# Reading an Antibody Interface, Side Chain by Side Chain

The target, a histidine kinase/HSP90-like ATPase domain-containing protein from Actinomycetota: MFPENSFRGKSTYSDNKQETPDSERGKVLDDKEDLIRLRLPADPFSQQVIRLAVYMIGSRMEFNLAQLEDLRIAVDEASSFTLSHTPGDGKIQVEIGPGEEYLEIILISIPSTDCQGHLAMPASLSRLIMESVVDAVDIKNEEDLCRISLRKKSPFQEVSTI

The starting antibody Fv: VH: EVQLEESGGGLVTPGGSLRLSCAASGYTSGDKLLSWVRQTPEKRLEWVAFIIPDGNEKSYPDTVKGRFTISRDDAKNTLYLQMSSLQSEDTAMYYCTRSYKLIRPYWGRGTTLTVSS VL: QAVVTQESALTTSPGETVTLTCRSSTGAVTRSNFVNWVQEKPDHLFTGLIGATNKRSAGVPVRFSGSLIGGKAALTITGAQTEDEAIYFCALLYGTHLVFGGGTKLTVL

Co-folded model of the target and the binder:
Amino acid sequence: MFPENSFRGKSTYSDNKQETPDSERGKVLDDKEDLIRLRLPADPFSQQVIRLAVYMIGSRMEFNLAQLEDLRIAVDEASSFTLSHTPGDGKIQVEIGPGEEYLEIILISIPSTDCQGHLAMPASLSRLIMESVVDAVDIKNEEDLCRISLRKKSPFQEVSTI
Amino acid sequence: EVQLEESGGGLVTPGGSLRLSCAASGYTSGDKLLSWVRQTPEKRLEWVAFIIPDGNEKSYPDTVKGRFTISRDDAKNTLYLQMSSLQSEDTAMYYCTRSYKLIRPYWGRGTTLTVSS
Amino acid sequence: QAVVTQESALTTSPGETVTLTCRSSTGAVTRSNFVNWVQEKPDHLFTGLIGATNKRSAGVPVRFSGSLIGGKAALTITGAQTEDEAIYFCALLYGTHLVFGGGTKLTVL
Repeated sequence: MFPENSFRGKSTYSDNKQETPDSERGKVLDDKEDLIRLRLPADPFSQQVIRLAVYMIGSRMEFNLAQLEDLRIAVDEASSFTLSHTPGDGKIQVEIGPGEEYLEIILISIPSTDCQGHLAMPASLSRLIMESVVDAVDIKNEEDLCRISLRKKSPFQEVSTI
Repeated sequence: EVQLEESGGGLVTPGGSLRLSCAASGYTSGDKLLSWVRQTPEKRLEWVAFIIPDGNEKSYPDTVKGRFTISRDDAKNTLYLQMSSLQSEDTAMYYCTRSYKLIRPYWGRGTTLTVSS
Repeated sequence: QAVVTQESALTTSPGETVTLTCRSSTGAVTRSNFVNWVQEKPDHLFTGLIGATNKRSAGVPVRFSGSLIGGKAALTITGAQTEDEAIYFCALLYGTHLVFGGGTKLTVL
């Protein structure tokens, strides 16, 4: 299920609040009940791990196949962008938070570098691709922080009230 | 409502230059991708340039790369296409388009370029 | 170098359902091609109907729908009306390049 690299990582720690970057002390994803947090090598293989995790969580949330493909496209773009801004000895951290209103996915370069230091690309074609398949994209590019946040509306909200 | 108006078309001899303009009325701050598309006399649509304003990223097909330059003036909410080394194959109706989330609902009425000796 | 192929012409009648298709020379059309459908009416009036495969533009009638069927993109008009007589173009995104099909002339008799 997990790749060998991610399995040896942080899965045995349950207190992520002391180890998180400053942006996570502000808490994008406060609910720990269903939160999945991965810290992965800055390696293209990590993209496969992220894709599978999002697919499994999205499938459990009952996203249909078209919505799951949308999530894959967004996550592939977001992870490729994040990897391109992560030093070769760095990590990429991913938070996957299922919620009642939406699924939220956060990607963070570790150690954080200025996204603009490598490319002037916070508004790249990759951003437009992500924005076309999910409901919200937020790219934070601050001193020593490169973070992408994706939100896809939960399928339960689209079906219910008659 | 958003309205797009192209201008600057005309008759030019081969090797000439021309600048097209596209002005928006009913401005929207949500525009994410701006493009020029042309329709040839054979009624084929061809993409000729786009710009992503946030990163100033520009892209062109090989048929016009090096001869055409897309640009914008944010203060005037105006898109430009600077064309040089014009060839007869560049004869077309030129449209500007504006996209949001890769959906292109807004098209102008077009301006005609004829390259003829 | 990708080629996008559409039917040259289709004829339908008011109230009928008609489906226009759009095929890629490079293989199956997927959501990664971000298919757009554009309508051209007389006097060079272009309107974007559908983007990102199935997302209707604001103000576009619900009888227009976009989908992927059998490795092709499809524009379906459910209950065609006489005002739907037009030329319909699809466009596919390949990396940073946008490629249009040749257009389908839809006649509604």

The site is helical, with one stretch from Ala66 to Ile73 and another around Ser124 to Val133. Binder residues are marked VH or VL and numbered sequentially along each chain, not by an antibody scheme; unmarked residues are the target's. All structures and effects on binding described here come from prediction, and none from laboratory measurement.

## The rim of the site

What happens if VH Asp54 goes to Gln, VH Lys101 to Asn and VL Arg31 to Ser? The aspartate touches Ala123, the lysine meets Glu131 and Ser132, and the arginine lies against Ala66 and Glu69 while forming a salt bridge with Asp70.

The set is computed to be neutral and is not kept. VH Gln54 makes a backbone hydrogen bond with Ser124, VH Asn101 still touches Ser132, and VL Ser31 hydrogen-bonds to Glu69. New salt bridges, VL Lys55 with Asp70 and VH Lys32 with Glu131, may offset the lost one.

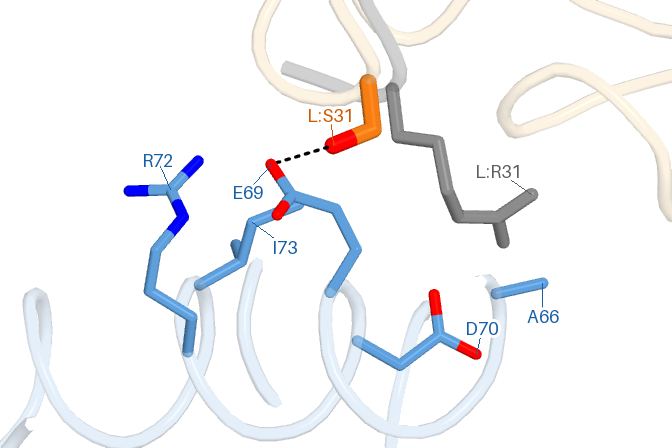
VL Arg31 to Ser near Glu69 and Asp70, with the old side chain gray, the new one orange and target residues blue. Dashes in these pictures mark polar contacts in a single prediction; the text follows the consensus of the predictions, so the two can differ.

How about VL Arg31 to His, with VH Gly55 to Tyr and VL Gly95 to Thr? Besides the arginine's salt bridge, this involves glycines that graze Ala123 and Leu125, respectively.

The computed effect is unfavorable, and the antibody cannot be placed reliably. Histidine is shorter and mostly uncharged, but serine was tolerated there, so crowding at the former glycines may matter as much.

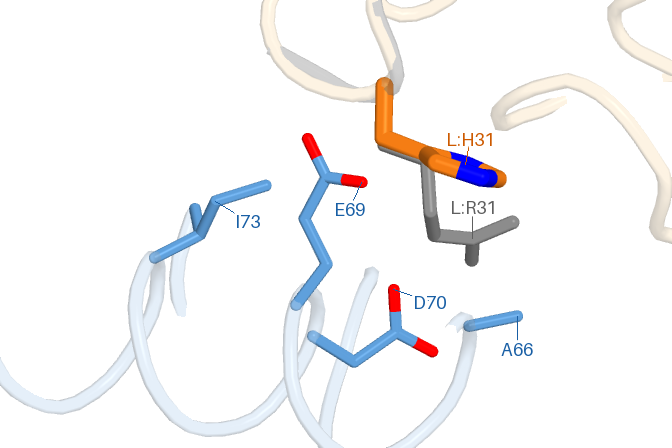
VL Arg31 to His, overlaid on the earlier pose near Glu69 and Asp70.

## The nonpolar center and its neighbors

VL Phe34 rests against Ile73, Ile129, Ser132 and Val133. What follows from VL Phe34 to Lys, together with VH Lys101 to Gln beside Ser132 and VL Ala52 to Thr, which has no lasting contact?

This round is computed to be strongly unfavorable, leaving no trustworthy complex. A charge amid nonpolar side chains is the likeliest cost, though it is not tested alone.

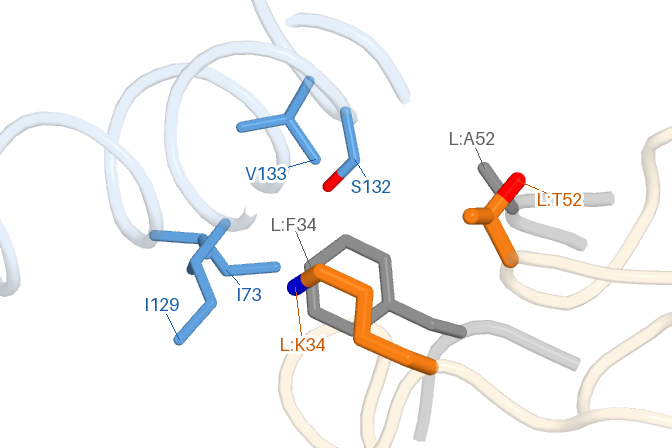
VL Phe34 to Lys and VL Ala52 to Thr, with Ile73, Ile129 and Val133.

What of VH Ile52 to Arg, VH Lys32 to Asn and VH Asp54 to Glu? The isoleucine covers Ser124, Leu125 and Leu128, the lysine brushes Leu128, and the aspartate touches Ala123.

Together they are computed to be very unfavorable, and the binding arrangement becomes uncertain. A long, charged arginine probably suits the two leucines poorly.

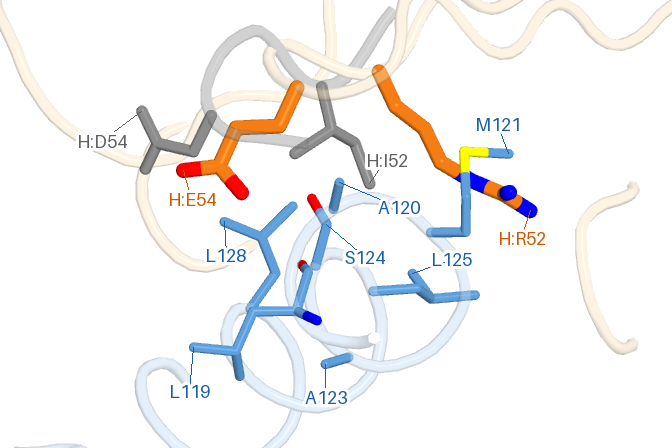
VH Ile52 to Arg and VH Asp54 to Glu, near Ser124, Leu125 and Leu128.

Now consider VH Ile52 to Ser, VL Phe34 to Ala and VL Ser32 to Thr. The first two sit on the leucines and isoleucines just described, while the serine skims Arg72 and Ile73. How does the design respond?

The change is computed to be sharply unfavorable, with no dependable placement. Shrinking two large side chains plausibly leaves nonpolar target surface uncovered.

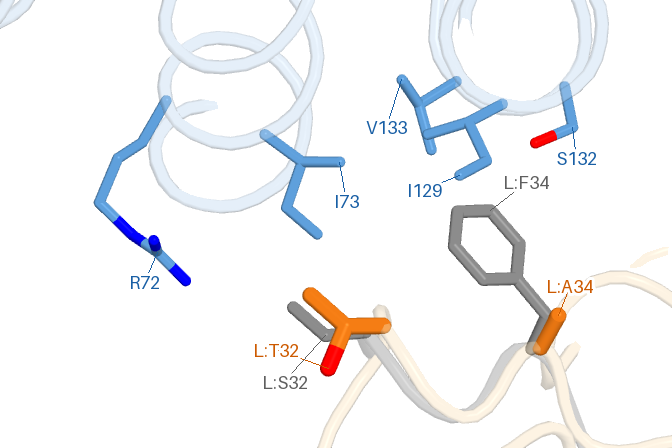
VL Phe34 to Ala and VL Ser32 to Thr, overlaid on the earlier pose by Arg72, Ile73 and Ile129.

What do conservative replacements do, namely VH Leu33 to Tyr, VH Glu57 to Asp and VH Leu102 to Ile? VH Leu33 meets Leu128, the glutamate lightly touches Ser124 and Leu125, and VH Leu102 contacts Leu128, Ile129 and Ser132.

They are computed to be highly unfavorable, and no convincing complex emerges. Shape may matter here, since tyrosine is bulkier than leucine and isoleucine branches closer to the backbone.

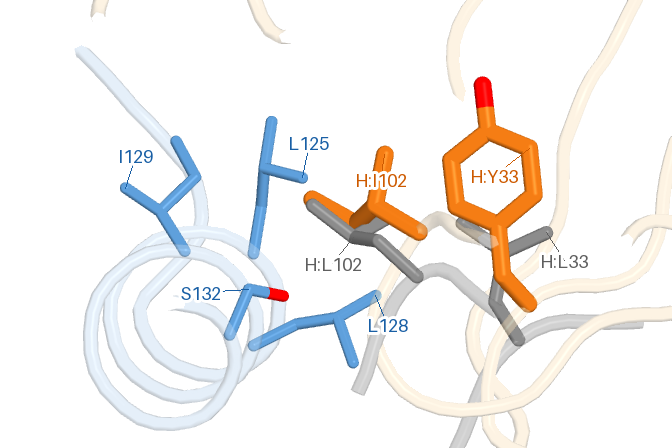
VH Leu102 to Ile and VH Leu33 to Tyr, by Leu125, Leu128 and Ile129.

What comes of VH Gly55 to Leu, VH Lys101 to Arg and VL Thr96 to Ala? These positions face, in turn, Ala123, the pair Glu131 and Ser132, and Leu125.

Their computed effect is strongly unfavorable, with the antibody's position unresolved. Both rounds that enlarge VH Gly55 lose ground, suggesting limited room or a need for flexibility, though trimming the threonine could also contribute.

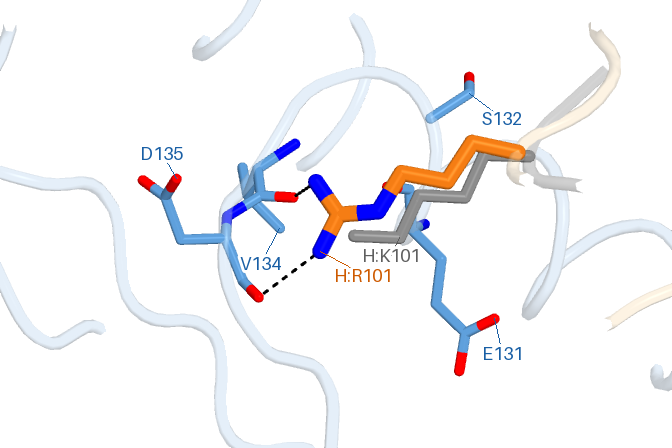
VH Lys101 to Arg, near Glu131 and Ser132.

## The VL loops and their VH partners

VH Lys32 and VL Gly95 only brush Leu128 and Leu125, and VL Thr30 makes no regular contact. What about VH Lys32 to Arg, VL Thr30 to Asn and VL Gly95 to Arg?

The result is computed to be essentially neutral, so the starting design stays. VL Arg95 forms a salt bridge with Glu77, hydrogen-bonds to Ser126 and lies against Leu125, while VL Asn30 grazes Glu69. However, VL Thr96 loses Leu125 and VH Arg32 holds no contact, so gains and losses may cancel.

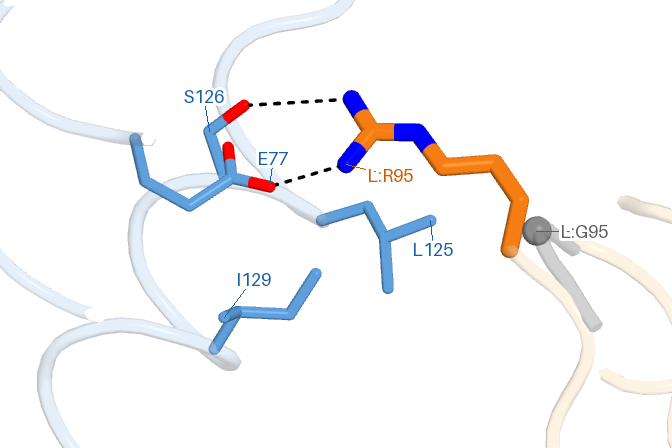
VL Gly95 to Arg by Glu77, Leu125 and Ser126, with the old binder overlaid on the new pose.

What if VH Leu33 to Tyr and VH Leu102 to Ile, both at Leu128, return alongside VL Ala52 to Glu, a position without lasting contact?

Again the set is computed to be very unfavorable and yields no reliable complex. The repeated pair is the natural suspect, although its members cannot be separated.

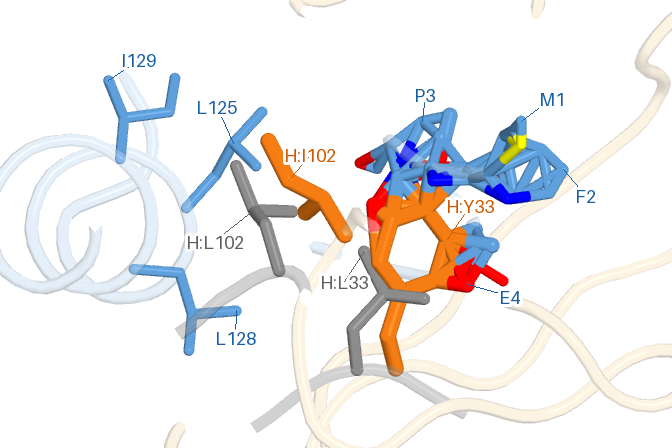
VH Leu102 to Ile and VH Leu33 to Tyr, with Leu125, Leu128 and Ile129.

Next come VH Asp54 to Glu, VL His97 to Gln and VL Leu98 to Trp. Only the aspartate has a regular contact, with Ala123. What would you expect?

This combination is computed to be favorable and becomes the best design so far. None of the new side chains touches the target consistently, so the contacts do not explain the gain. An effect on loop shape is possible.

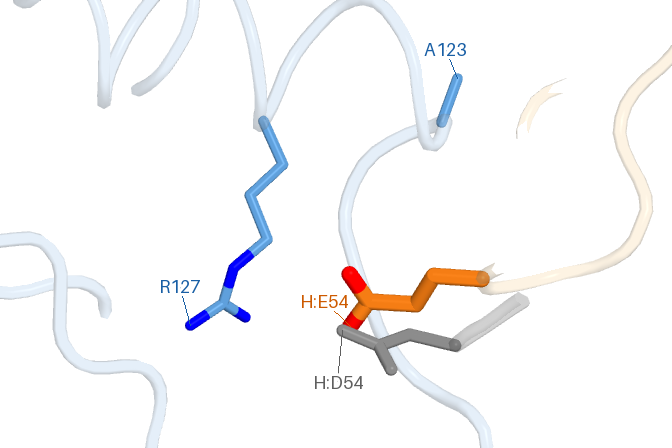
VH Asp54 to Glu, near Ala123 and Arg127.

## The VH loops along Ser124 to Ser132

In this design VH Lys32 meets Leu128, VH Leu102 meets Ile129, and VH Glu57 touches Ser124 and hydrogen-bonds to the Leu125 backbone. How do VH Lys32 to Ile, VH Glu57 to Ile and VH Leu102 to Phe fare?

They are computed to be unfavorable. VH Phe102 spreads over Leu125, Leu128, Ile129 and Ser132, but VH Ile32 loses contact and VH Ile57 turns to Met121. VH Leu33 leaves Leu128, VL Arg31 loses close contact with Ala66 and Asp70, and VH Asp31 nears the like-charged Glu131. The larger ring may be displacing its neighbors.

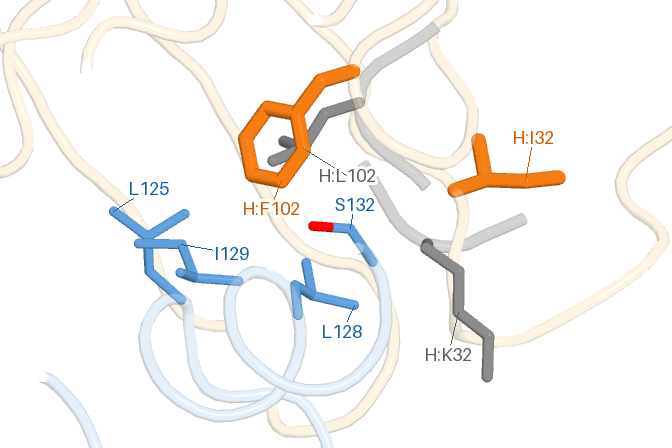
VH Leu102 to Phe and VH Lys32 to Ile, by Leu125, Leu128 and Ile129.

And what about VH Leu33 to Asp, VH Glu57 to Asn and VH Leu102 to Val, at the contacts with Leu128, Ser124 and Ile129?

The outcome is computed to be severely unfavorable, with no settled arrangement. Aspartate would put a charge against a leucine, and the other two may simply fall short of their partners.

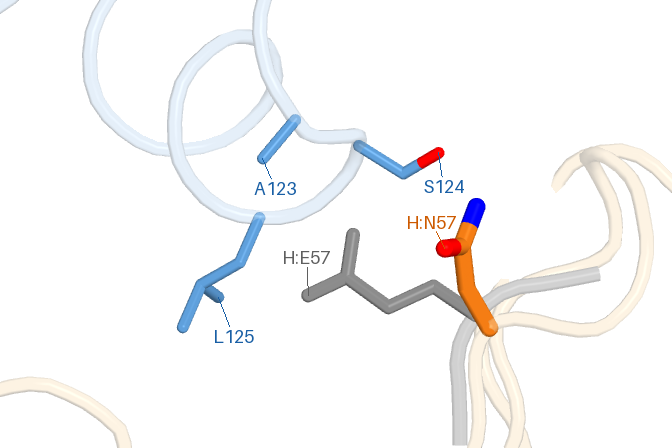
VH Glu57 to Asn, overlaid on the earlier pose near Ser124 and Leu125.

What happens with VH Glu54 to Asn, VH Glu57 to Trp and VL Phe34 to Val? The first has no lasting partner, the second holds the Leu125 backbone, and the third covers Ile73, Ile129, Ser132 and Val133.

The round is computed to be strongly unfavorable, and placement is unreliable. Valine is nonpolar but perhaps too small to stand in for the ring, while tryptophan cannot accept a hydrogen bond as glutamate does.

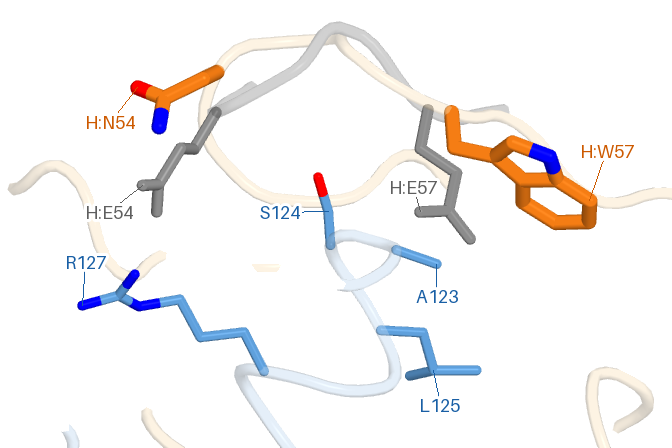
VH Glu57 to Trp and VH Glu54 to Asn, overlaid on the earlier pose by Ser124, Leu125 and Arg127.

## The flanking loops

VH Gly30, VH Asn56 and VL Asn54 have no regular contact with the target. What results from VH Gly30 to Asp, VH Asn56 to Asp and VL Asn54 to Asp?

The trio is computed to be strongly favorable and is carried forward. The aspartates themselves make no lasting contact. Yet VH Lys32 gains a salt bridge with Glu131, VH Glu54 gains one with Arg127, and VH Leu102 reaches Ser132, while VH Ile52 lets go of Leu128. The added charges may act indirectly, by repositioning loops or altering the electrostatics.

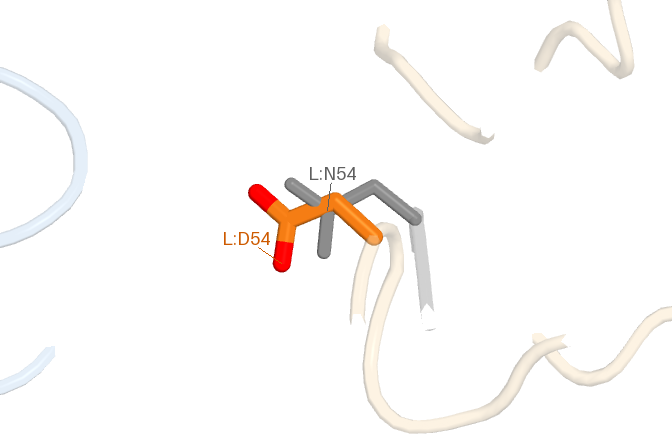
VL Asn54 to Asp, with no target residue near enough to draw.

What about VH Ile52 to Val, VH Glu57 to Val and VL Arg31 to Leu? The isoleucine touches Ser124 and Leu125, the glutamate touches Ser124, and the arginine pairs with Asp70.

These replacements are computed to be very unfavorable, and no credible complex remains. Leucine offers Glu69 and Asp70 neither a charge nor a hydrogen bond, and both valines have less reach.

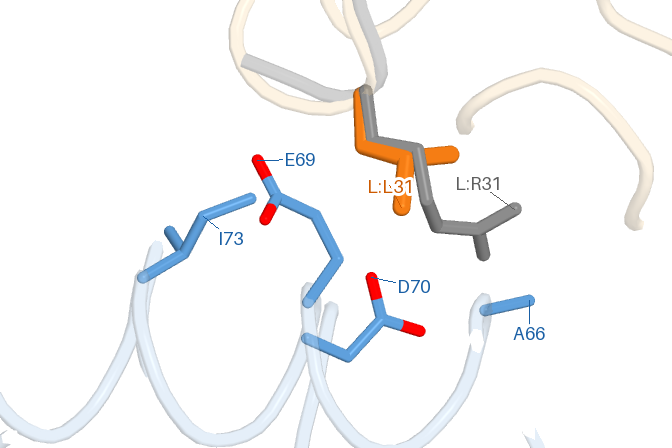
VL Arg31 to Leu, overlaid on the earlier pose near Glu69 and Asp70.

## The whole interface

The best design carries VH Gly30 to Asp, VH Asp54 to Glu, VH Asn56 to Asp, VL Asn54 to Asp, VL His97 to Gln and VL Leu98 to Trp. Its interface is confidently modelled and is computed to be far more favorable than the starting one.

Its sequence: VH: EVQLEESGGGLVTPGGSLRLSCAASGYTSDDKLLSWVRQTPEKRLEWVAFIIPEGDEKSYPDTVKGRFTISRDDAKNTLYLQMSSLQSEDTAMYYCTRSYKLIRPYWGRGTTLTVSS VL: QAVVTQESALTTSPGETVTLTCRSSTGAVTRSNFVNWVQEKPDHLFTGLIGATDKRSAGVPVRFSGSLIGGKAALTITGAQTEDEAIYFCALLYGTQWVFGGGTKLTVL

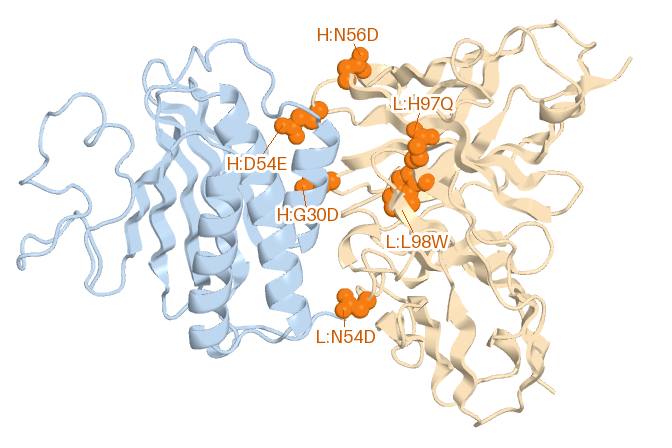
The final complex, with the target pale blue, the binder pale orange and the changed side chains as orange spheres.

So what does this target want? The predictions favor a closely fitted nonpolar center: an aromatic ring at VL Phe34 over Ile73, Ile129 and Val133, leucines at VH 33 and VH 102 against Leu128, and VH Ile52 and VL Thr96 at Leu125.

Around it they favor complementary charges: VL Arg31 and VL Lys55 with Asp70, VH Lys32 with Glu131, and VH Glu54 with Arg127. Polar side chains complete the rim, with VL Ser32 at Arg72, VH Glu57 at Ser124 and VH Lys101 at Ser132. The aspartates just outside the contact surface are favored as a group.

Since every round combines replacements, the cautions apply to sets more firmly than to single residues. The predictions argue against charging, shrinking or reshaping the central side chains, enlarging VH Gly55, and putting nonpolar residues at VH Glu57 or VL Arg31.